The surface this nanobody covers is made mostly of β-strands, with a nonpolar patch bordered by charged side chains. It belongs to a type IV restriction endonuclease Mrr domain-containing protein from Thermofilum sp., possibly to a single domain of it. Nothing here was measured: all structures and binding effects are computational predictions.

Target sequence: MVADLSPLYAVKATLEKSGFKVLENPTIRGLSGFEHGFDFVAIKEGRRIAISIKRAEPLPIALELAKALDVEDEVIIAVYGTLPFGLQAPGNKGRVKLVEFLEASELEEKLLDALA

Starting nanobody: QVQLVESGGGSVQAGGSLRLSCAASGNISSLGTMGWFRQAPGKEREGVAALYGGDDGTYYADSVKGRFTVSLDNAKNTVYLQMNSLKPEDTALYYCAARSKLSLNFLRYPDSVDYWGQGTQVTVSA

Predicted starting complex, target first:
């Protein structure tokens, strides 16, 4: 990765611009009984989405996906970079989504699309 | 350490209202989640309402949605539970609870609570 972007700030700012309240470092106890931390929770009109930001590295993303599948909440994993083929969220069921971005200017469209 | 002191309990006829208060003191800046649990005689303690991030996030047990409102007065460091349209089934000892972490499913796991109040009794007559 060439860019030394602050991906957390970019994601938070985009969500706030879109009308979400954003709180930092939430936890959710999973169905396994293990407690999981996320980077943000985004809240708007009773809707609640847990958010994680990861660089495009296969193992961290696979672990985050497993974590997201262990909770019942809506989860978005925002991935800074481009993933290799084959690594993706399970299906298009809608509760857990991966959103890839290379720069902050992409986030408004991509996050709003994932939140639609 | 954090201390939680409840007040406002009492007896009321069905359909009535009560407002519970929970005054927090001590190292309260460390708290991420606060809320209310209740325990009826012979039953398990159950989550009622919680808030996180000040007034930004609230959530409720299904049995109280639309009737109860949790809120925070930051100036007084006091959490309130406004209980409207009370039913006999709401009769219980109500506990203020707090946790240092911002917990999104706080109400489901009483064993995750860091600080408990002493409880205040609410009794609803038919």
């Amino acid at each position: 990765m060439v860019a030394d972007l602050s991906p957390l700030y970019a994601v938070k700012a985009t969500l706030e611009k879109s009308g979400f309240k954003v709180l930092e470092n939430p936890t959710i106890r999973g169905l396994s009984g293990f407690e999981h931390g996320f980077d943000f929770v985004a809240i708007k009109e009773g809707r609640r989405i847990a958010i994680s930001i990861k660089r495009a590295e296969p193992l961290p993303i696979a672990l985050e996906l497993a974590k997201a599948l262990d909770v019942e909440d809506e989860v978005i994993i925002a991935v800074y970079g481009t993933l290799p083929f084959g690594l993706q969220a399970p299906g298009n069921k809608g509760r857990v989504k991966l959103v890839e971005f290379l720069e902050a200017s992409e986030l408004e469209e991509k996050l709003l699309d994932a939140l639609a | 350490q954090v201390q939680l002191v409840e007040s406002g309990g009492g007896s009321v006829q069905a359909g009535g209202s009560l407002r519970l208060s929970c005054a927090a003191s001590g190292n309260i800046s460390s708290l991420g989640t606060m809320g209310w649990f209740r325990q009826a005689p012979g039953k398990e303690r159950e989550g009622v309402a919680a808030l996180y991030g000040g007034d930004d996030g609230t959530y409720y047990a299904d049995s109280v949605k639309g009737r109860f409102t949790v809120s925070l007065d930051n100036a007084k460091n006091t959490v309130y539970l406004q209980m409207n349209s009370l039913k006999p089934e709401d009769t219980a000892l109500y506990y203020c609870a707090a946790r240092s972490k911002l917990s999104l499913n706080f109400l489901r796991y009483p064993d995750s609570v860091d600080y408990w109040g002493q409880g205040t009794q609410v009794t609803v007559s038919a």

Numbering is sequential along each chain, with no antibody scheme, and every substitution is in the binder. At the start, the binder's CDR2 lies against target K21, L23 and I43. Its CDR3 pairs backbone to backbone with target T27 and forms salt bridges with target R29, E35 and E72. Each trial is compared with the working design, the best one so far.

## Trial 1: positions 103, 104 and 112

What happens when CDR3 takes S103H, L104Y and S112G? Binding is predicted to weaken greatly, and the variant cannot be placed reliably. S103 only grazes target T27, but L104 nestles among target P26, I28, V41 and R48, and S112 hydrogen-bonds to target R29. Tyrosine may fit the leucine's site poorly, while glycine has no hydroxyl to offer.

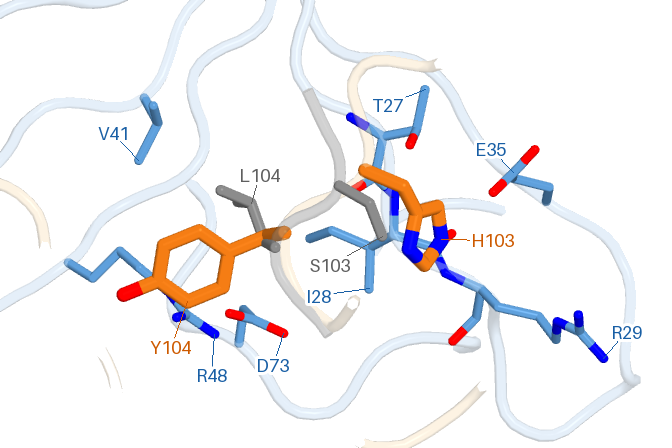
L104Y and S103H near target T27, I28, V41 and R48, overlaid on the earlier pose, with old side chains gray, new ones orange and target residues blue. Each close-up shows one of several predicted models, with close polar atoms joined by dashes; the text follows the consensus of the predictions, so the two can differ.

## Trial 2: positions 99 and 104

How does L104Y fare alongside R99I? Predicted affinity decreases sharply, with no dependable binding geometry. Isoleucine cannot replace the salt bridge from R99 to target E35. Tyrosine at 104 is common to both losses, which makes it a suspect, though it is never tested alone.

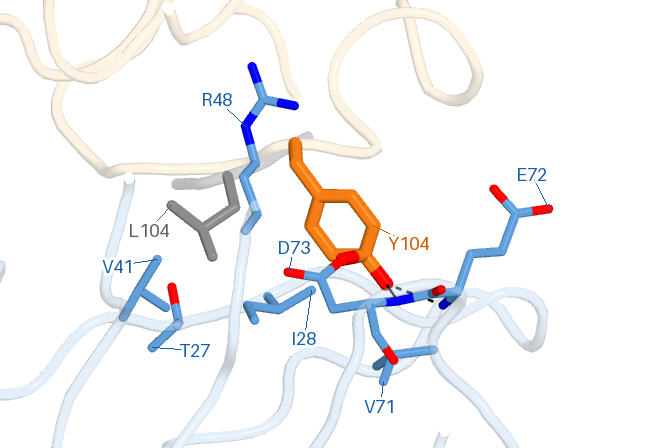
L104Y with target T27, I28, V41 and R48.

## Trial 3: positions 56, 102 and 103

What do D56R, L102V and S103E do together? They are predicted to strengthen binding, and all three enter the working design. E103 goes well beyond serine's light touch, lying along target T27, I28 and R29 and hydrogen-bonding to T27 and the R29 backbone. Its longer reach seems to suit this strand, despite the like charge of target E35 nearby.

V102 keeps leucine's contacts with target L23 and P26 and its backbone pairing with T27. In CDR2, position 56 trades contact with target K21 and L23 for a salt bridge to E16 and a hydrogen bond to the V22 backbone, though later models show it simply resting on L23. Binder N105 also gains a hydrogen bond to target R48 while losing some packing. The credit belongs to the set.

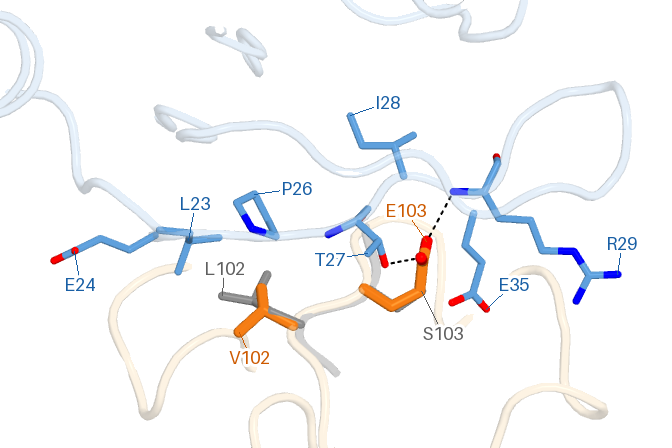
L102V and S103E with target L23, P26, T27, I28, R29 and E35.

## Trial 4: positions 101 and 104

And if CDR3 now receives K101T and L104M? The result is a predicted gain, and both are carried forward. K101, by now only brushing target T27, gives way to a threonine with no lasting contact. M104 meets the same target residues as leucine: L23, P26, I28, V41 and R48. Binder V102 regains a backbone hydrogen bond to T27. Flexible methionine may settle more comfortably here, but such similar contacts do not fully explain the gain.

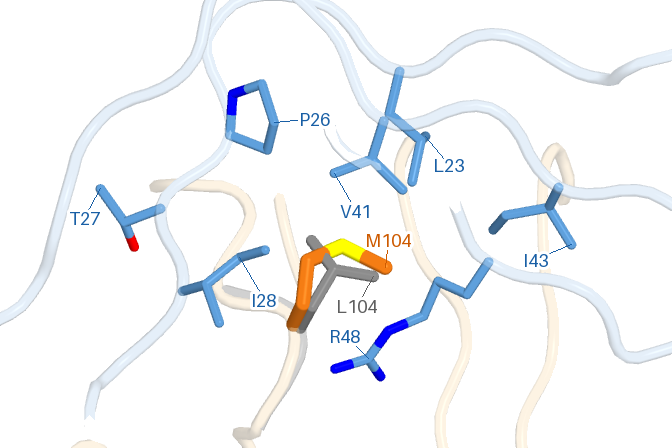
L104M among target L23, P26, I28, V41 and R48.

## Trial 5: positions 102, 109 and 112

Where do V102N, Y109R and S112Y lead? To a large predicted loss, with the binder's position uncertain. Asparagine puts a polar group where valine covers target L23 and P26. Y109 and S112 both contact target R29, so the new arginine could be repelled and the new tyrosine crowded.

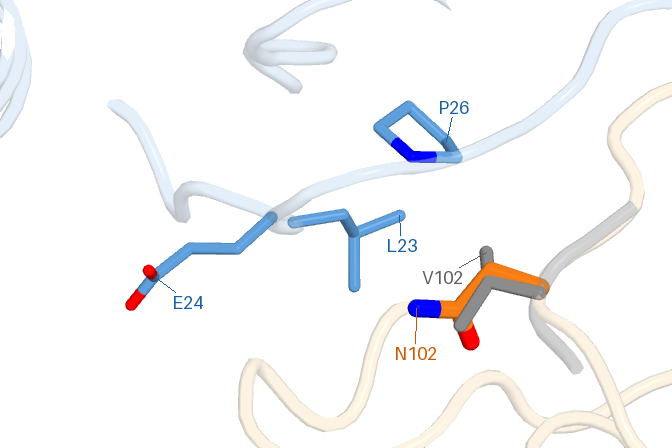
V102N overlaid on the earlier pose, with target L23, E24 and P26.

## Trial 6: positions 57 and 105

What is the effect of two leucines, G57L and N105L? This variant is expected to be a much weaker binder, and no trustworthy arrangement emerges. G57 sits at the fringe, by target I43. N105 hydrogen-bonds to target R48 and the R29 backbone, a job that leucine's side chain cannot do.

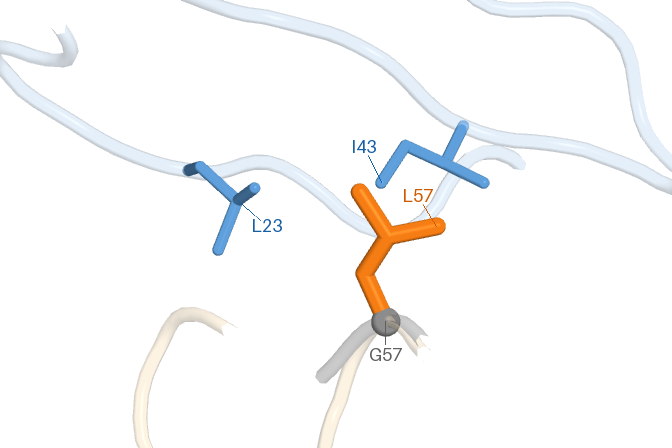
G57L overlaid on the earlier pose, with target L23 and I43.

## Trial 7: positions 57 and 108

How do the amides of G57Q and R108N compare? They score far below the working design in predicted binding. Q57 adds contact with target K21 and I43, but the short, neutral N108 gives up the salt bridge to target E72. Binder R56 and V102 also come away from target L23. The new peripheral contact apparently cannot make up for these losses.

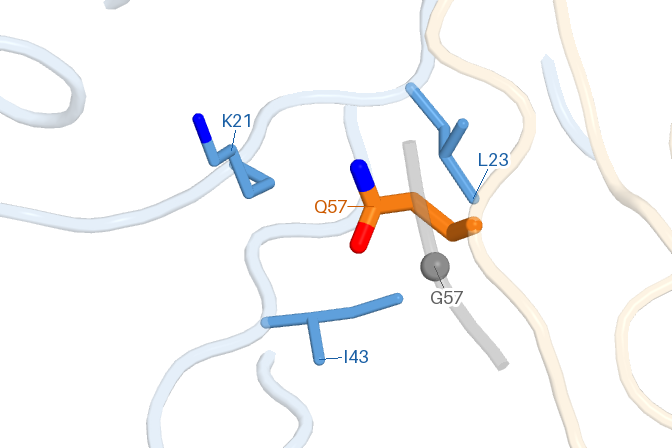
G57Q with target K21, L23 and I43.

## Trial 8: positions 103 and 111

What if two acids become serines, through E103S and D111S? Predicted affinity decreases steeply, and the complex is left without a reliable model. E103 runs along target T27 to R29, and D111 forms a salt bridge with R29. Removing both negative charges around that arginine probably outweighs any relief of repulsion from target E35.

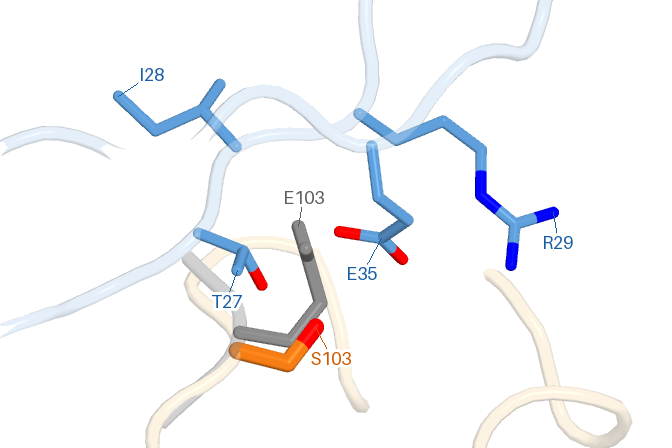
E103S with target T27, I28, R29 and E35.

## Trial 9: positions 53, 56 and 103

What comes of G53E, R56P and E103F? Binding is predicted to weaken substantially. F103 still lies over target T27, I28 and R29 and touches E35, but lacks glutamate's hydrogen bonds. Neither E53 nor P56 keeps its predecessor's contact with target L23, although binder D55 moves against it. N105 also loses its bond to target R48. Covering the strand, it seems, is not enough by itself.

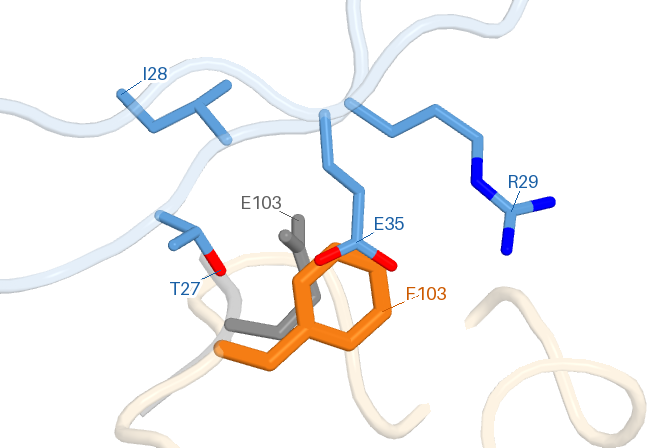
E103F with target T27, I28, R29 and E35.

## Trial 10: positions 102 and 109

How much do V102D and Y109F matter? They bring a large predicted loss and an unresolved binding position. Phenylalanine keeps the ring that rests on target R29, dropping only a hydroxyl. Aspartate is the likelier cause, since burying a charge against target L23 and P26 is costly, but the two are not separated.

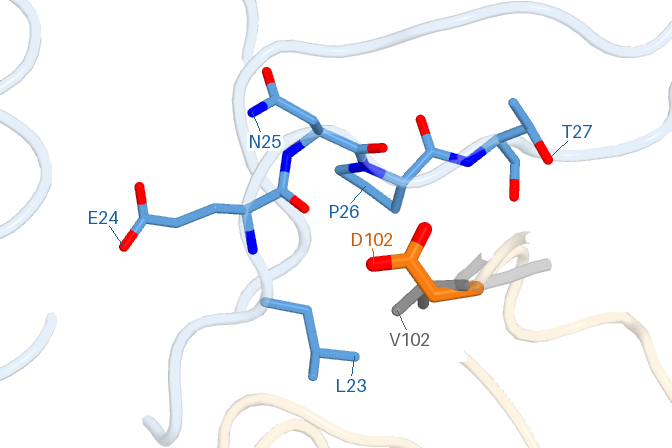
V102D overlaid on the earlier pose, with target L23, E24 and P26.

## Trial 11: positions 56 and 105

What about two aspartates, R56D and N105D? The variant is expected to be a far weaker binder. D105 keeps the hydrogen bond to the target R29 backbone and forms a salt bridge with R48. D56 exchanges contact with target L23 for a backbone hydrogen bond to K21, and binder E103 loses its packing against R29. The contacts do not readily explain so large a drop, and a new salt bridge is no guarantee of a predicted gain.

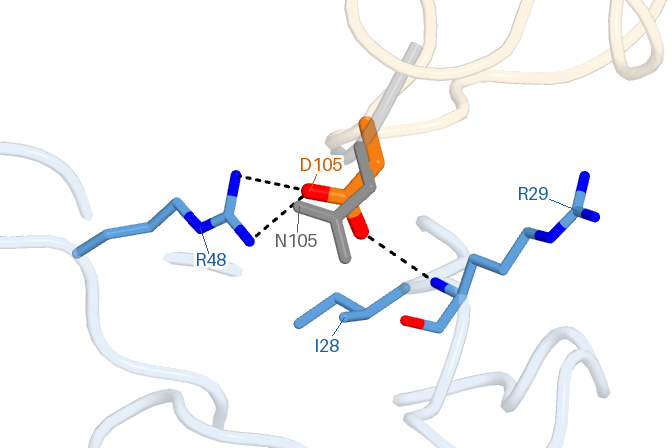
N105D with target I28, R29 and R48.

## Trial 12: positions 57 and 102

How does V102N behave when paired with G57T? Predicted affinity decreases by a wide margin. N102 retains target P26 and the backbone pairing with T27 but leaves L23, as does binder R56. T57 merely skims target K21, L23 and I43. As in trial 7, a large predicted loss accompanies reduced cover of L23, suggesting that this leucine matters.

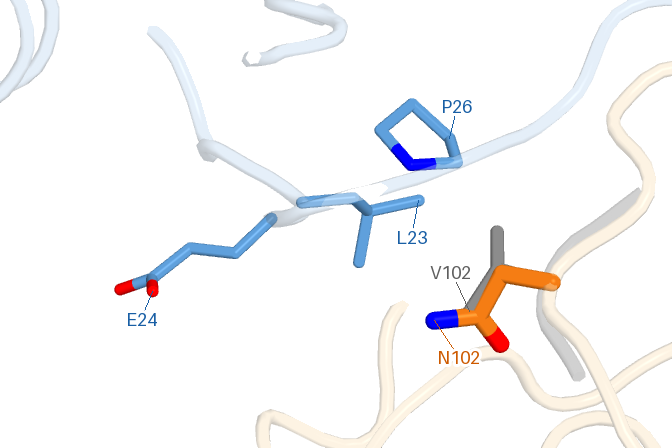
V102N with target L23, E24 and P26.

## Trial 13: positions 53 and 112

What follows from the positive charges of G53K and S112R? Binding is predicted to weaken severely, and the modelled placement is doubtful. G53 lies just beside target L23, and S112 hydrogen-bonds to target R29. An arginine facing that arginine plausibly brings both crowding and repulsion, though the lysine may contribute too.

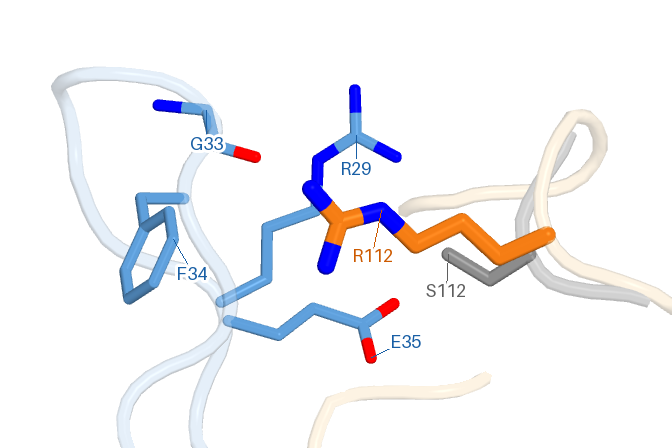
S112R overlaid on the earlier pose, with target R29, F34 and E35.

## Trial 14: positions 103 to 105

What happens to the middle of CDR3 with E103S, M104L and N105D? It suffers a large predicted loss, with no convincing docked structure. Serine and leucine restore starting residues, giving up glutamate's reach along target T27 to R29 and methionine's fit by V41. Aspartate adds a charge near target R48. E103S and N105D each appeared in an earlier loss, but neither is isolated.

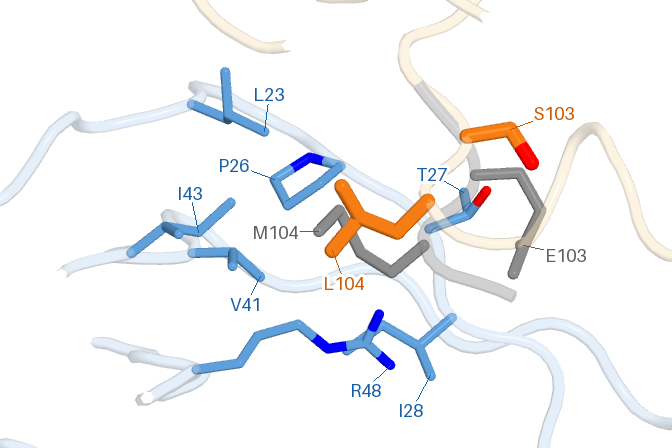
M104L and E103S with target L23, P26, T27, I28 and V41.

## Trial 15: positions 102 to 104

And V102L, E103N and M104L? This set scores below the working design in predicted binding, a clear but more moderate drop. L102 reproduces valine's contacts. N103 hydrogen-bonds to target T27 but no longer reaches I28 or R29, and L104 misses L23. Target R48 loses binder N105 and gains Y52, which also touches I43. Preserving nonpolar side chains at 102 and 104 may limit the damage.

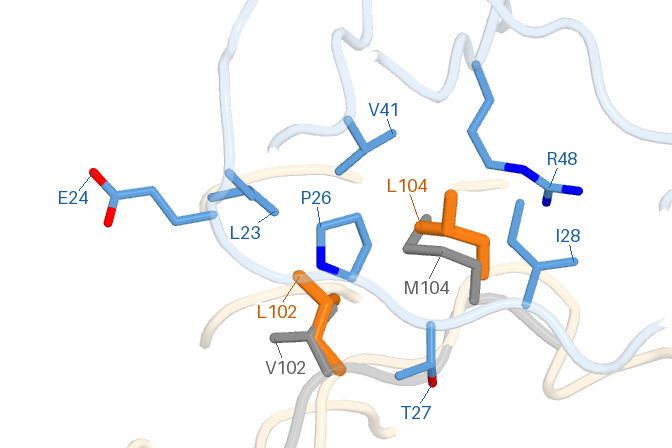
M104L and V102L with target L23, P26, T27, I28 and V41.

## Trial 16: positions 108 and 109

What do R108Y and Y109M change? Predicted affinity decreases greatly, and the binder finds no well-supported position. Tyrosine cannot supply R108's charge for target E72, and methionine lacks the flat ring that Y109 lays against target R29. Either could be responsible.

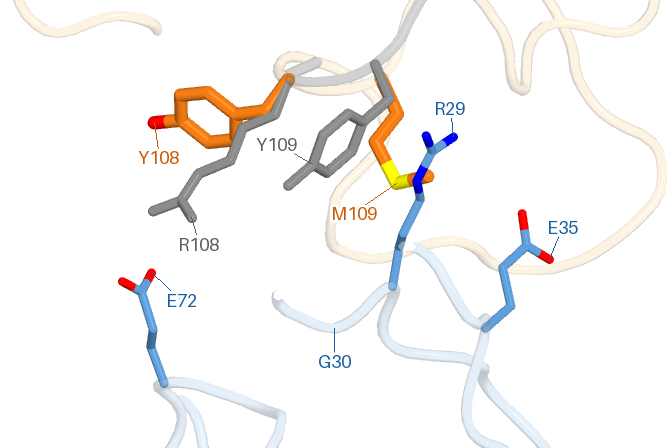
R108Y and Y109M overlaid on the earlier pose, with target R29, E35 and E72.

## Trial 17: positions 52 and 108

How do Y52G and R108I fare? They are predicted to weaken binding heavily, leaving the arrangement uncertain. Glycine removes the ring that now rests on target L23, and isoleucine cannot form a salt bridge with target E72. Every replacement of R108 accompanies a large predicted loss, though always with a second substitution.

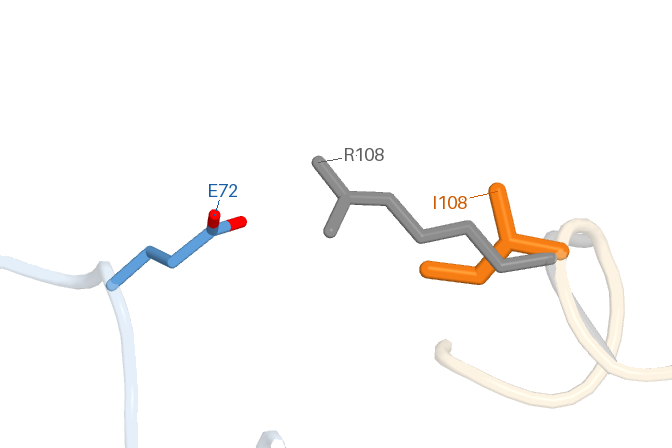
R108I overlaid on the earlier pose, with target E72.

## What the target wants

The best design is that of trial 4, carrying D56R, K101T, L102V, S103E and L104M. It scores far above the start in predicted binding, and its interface is modelled with confidence.

Final nanobody: QVQLVESGGGSVQAGGSLRLSCAASGNISSLGTMGWFRQAPGKEREGVAALYGGDRGTYYADSVKGRFTVSLDNAKNTVYLQMNSLKPEDTALYYCAARSTVEMNFLRYPDSVDYWGQGTQVTVSA

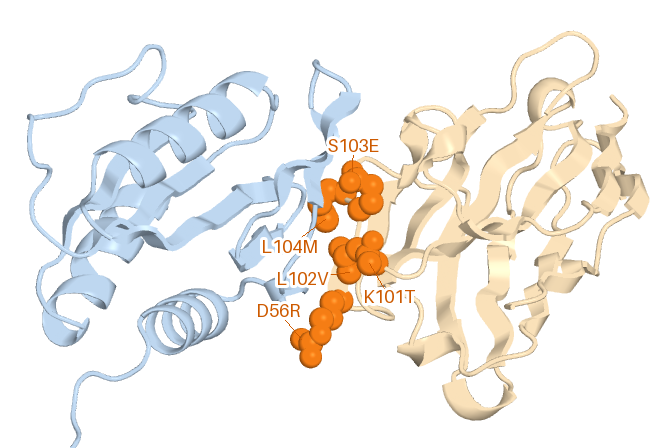
The final complex, with the target pale blue, the binder pale orange and side chains that differ from the start as orange spheres.

The predictions favor a CDR3 that pairs its backbone with target T27 and places aliphatic side chains on either side of position 103: valine at 102 against target L23 and P26, and methionine at 104 reaching those two plus I28, V41 and R48. In CDR2, Y52 and R56 complete the cover of L23.

Around this core, they favor a long hydrogen-bonding glutamate at 103 and a neutral amide at 105. Target R29 is served by the binder's Y109 ring, D111 charge and S112 hydroxyl, while binder R99 and R108 answer target E35 and E72.

Since substitutions always came in groups, the warnings are inferences. The predictions argue against polar or charged residues at 102, tyrosine at 104, aspartate or leucine at 105, replacing glycines 53 and 57, adding positive charge beside target R29, and giving up the existing CDR3 salt bridges.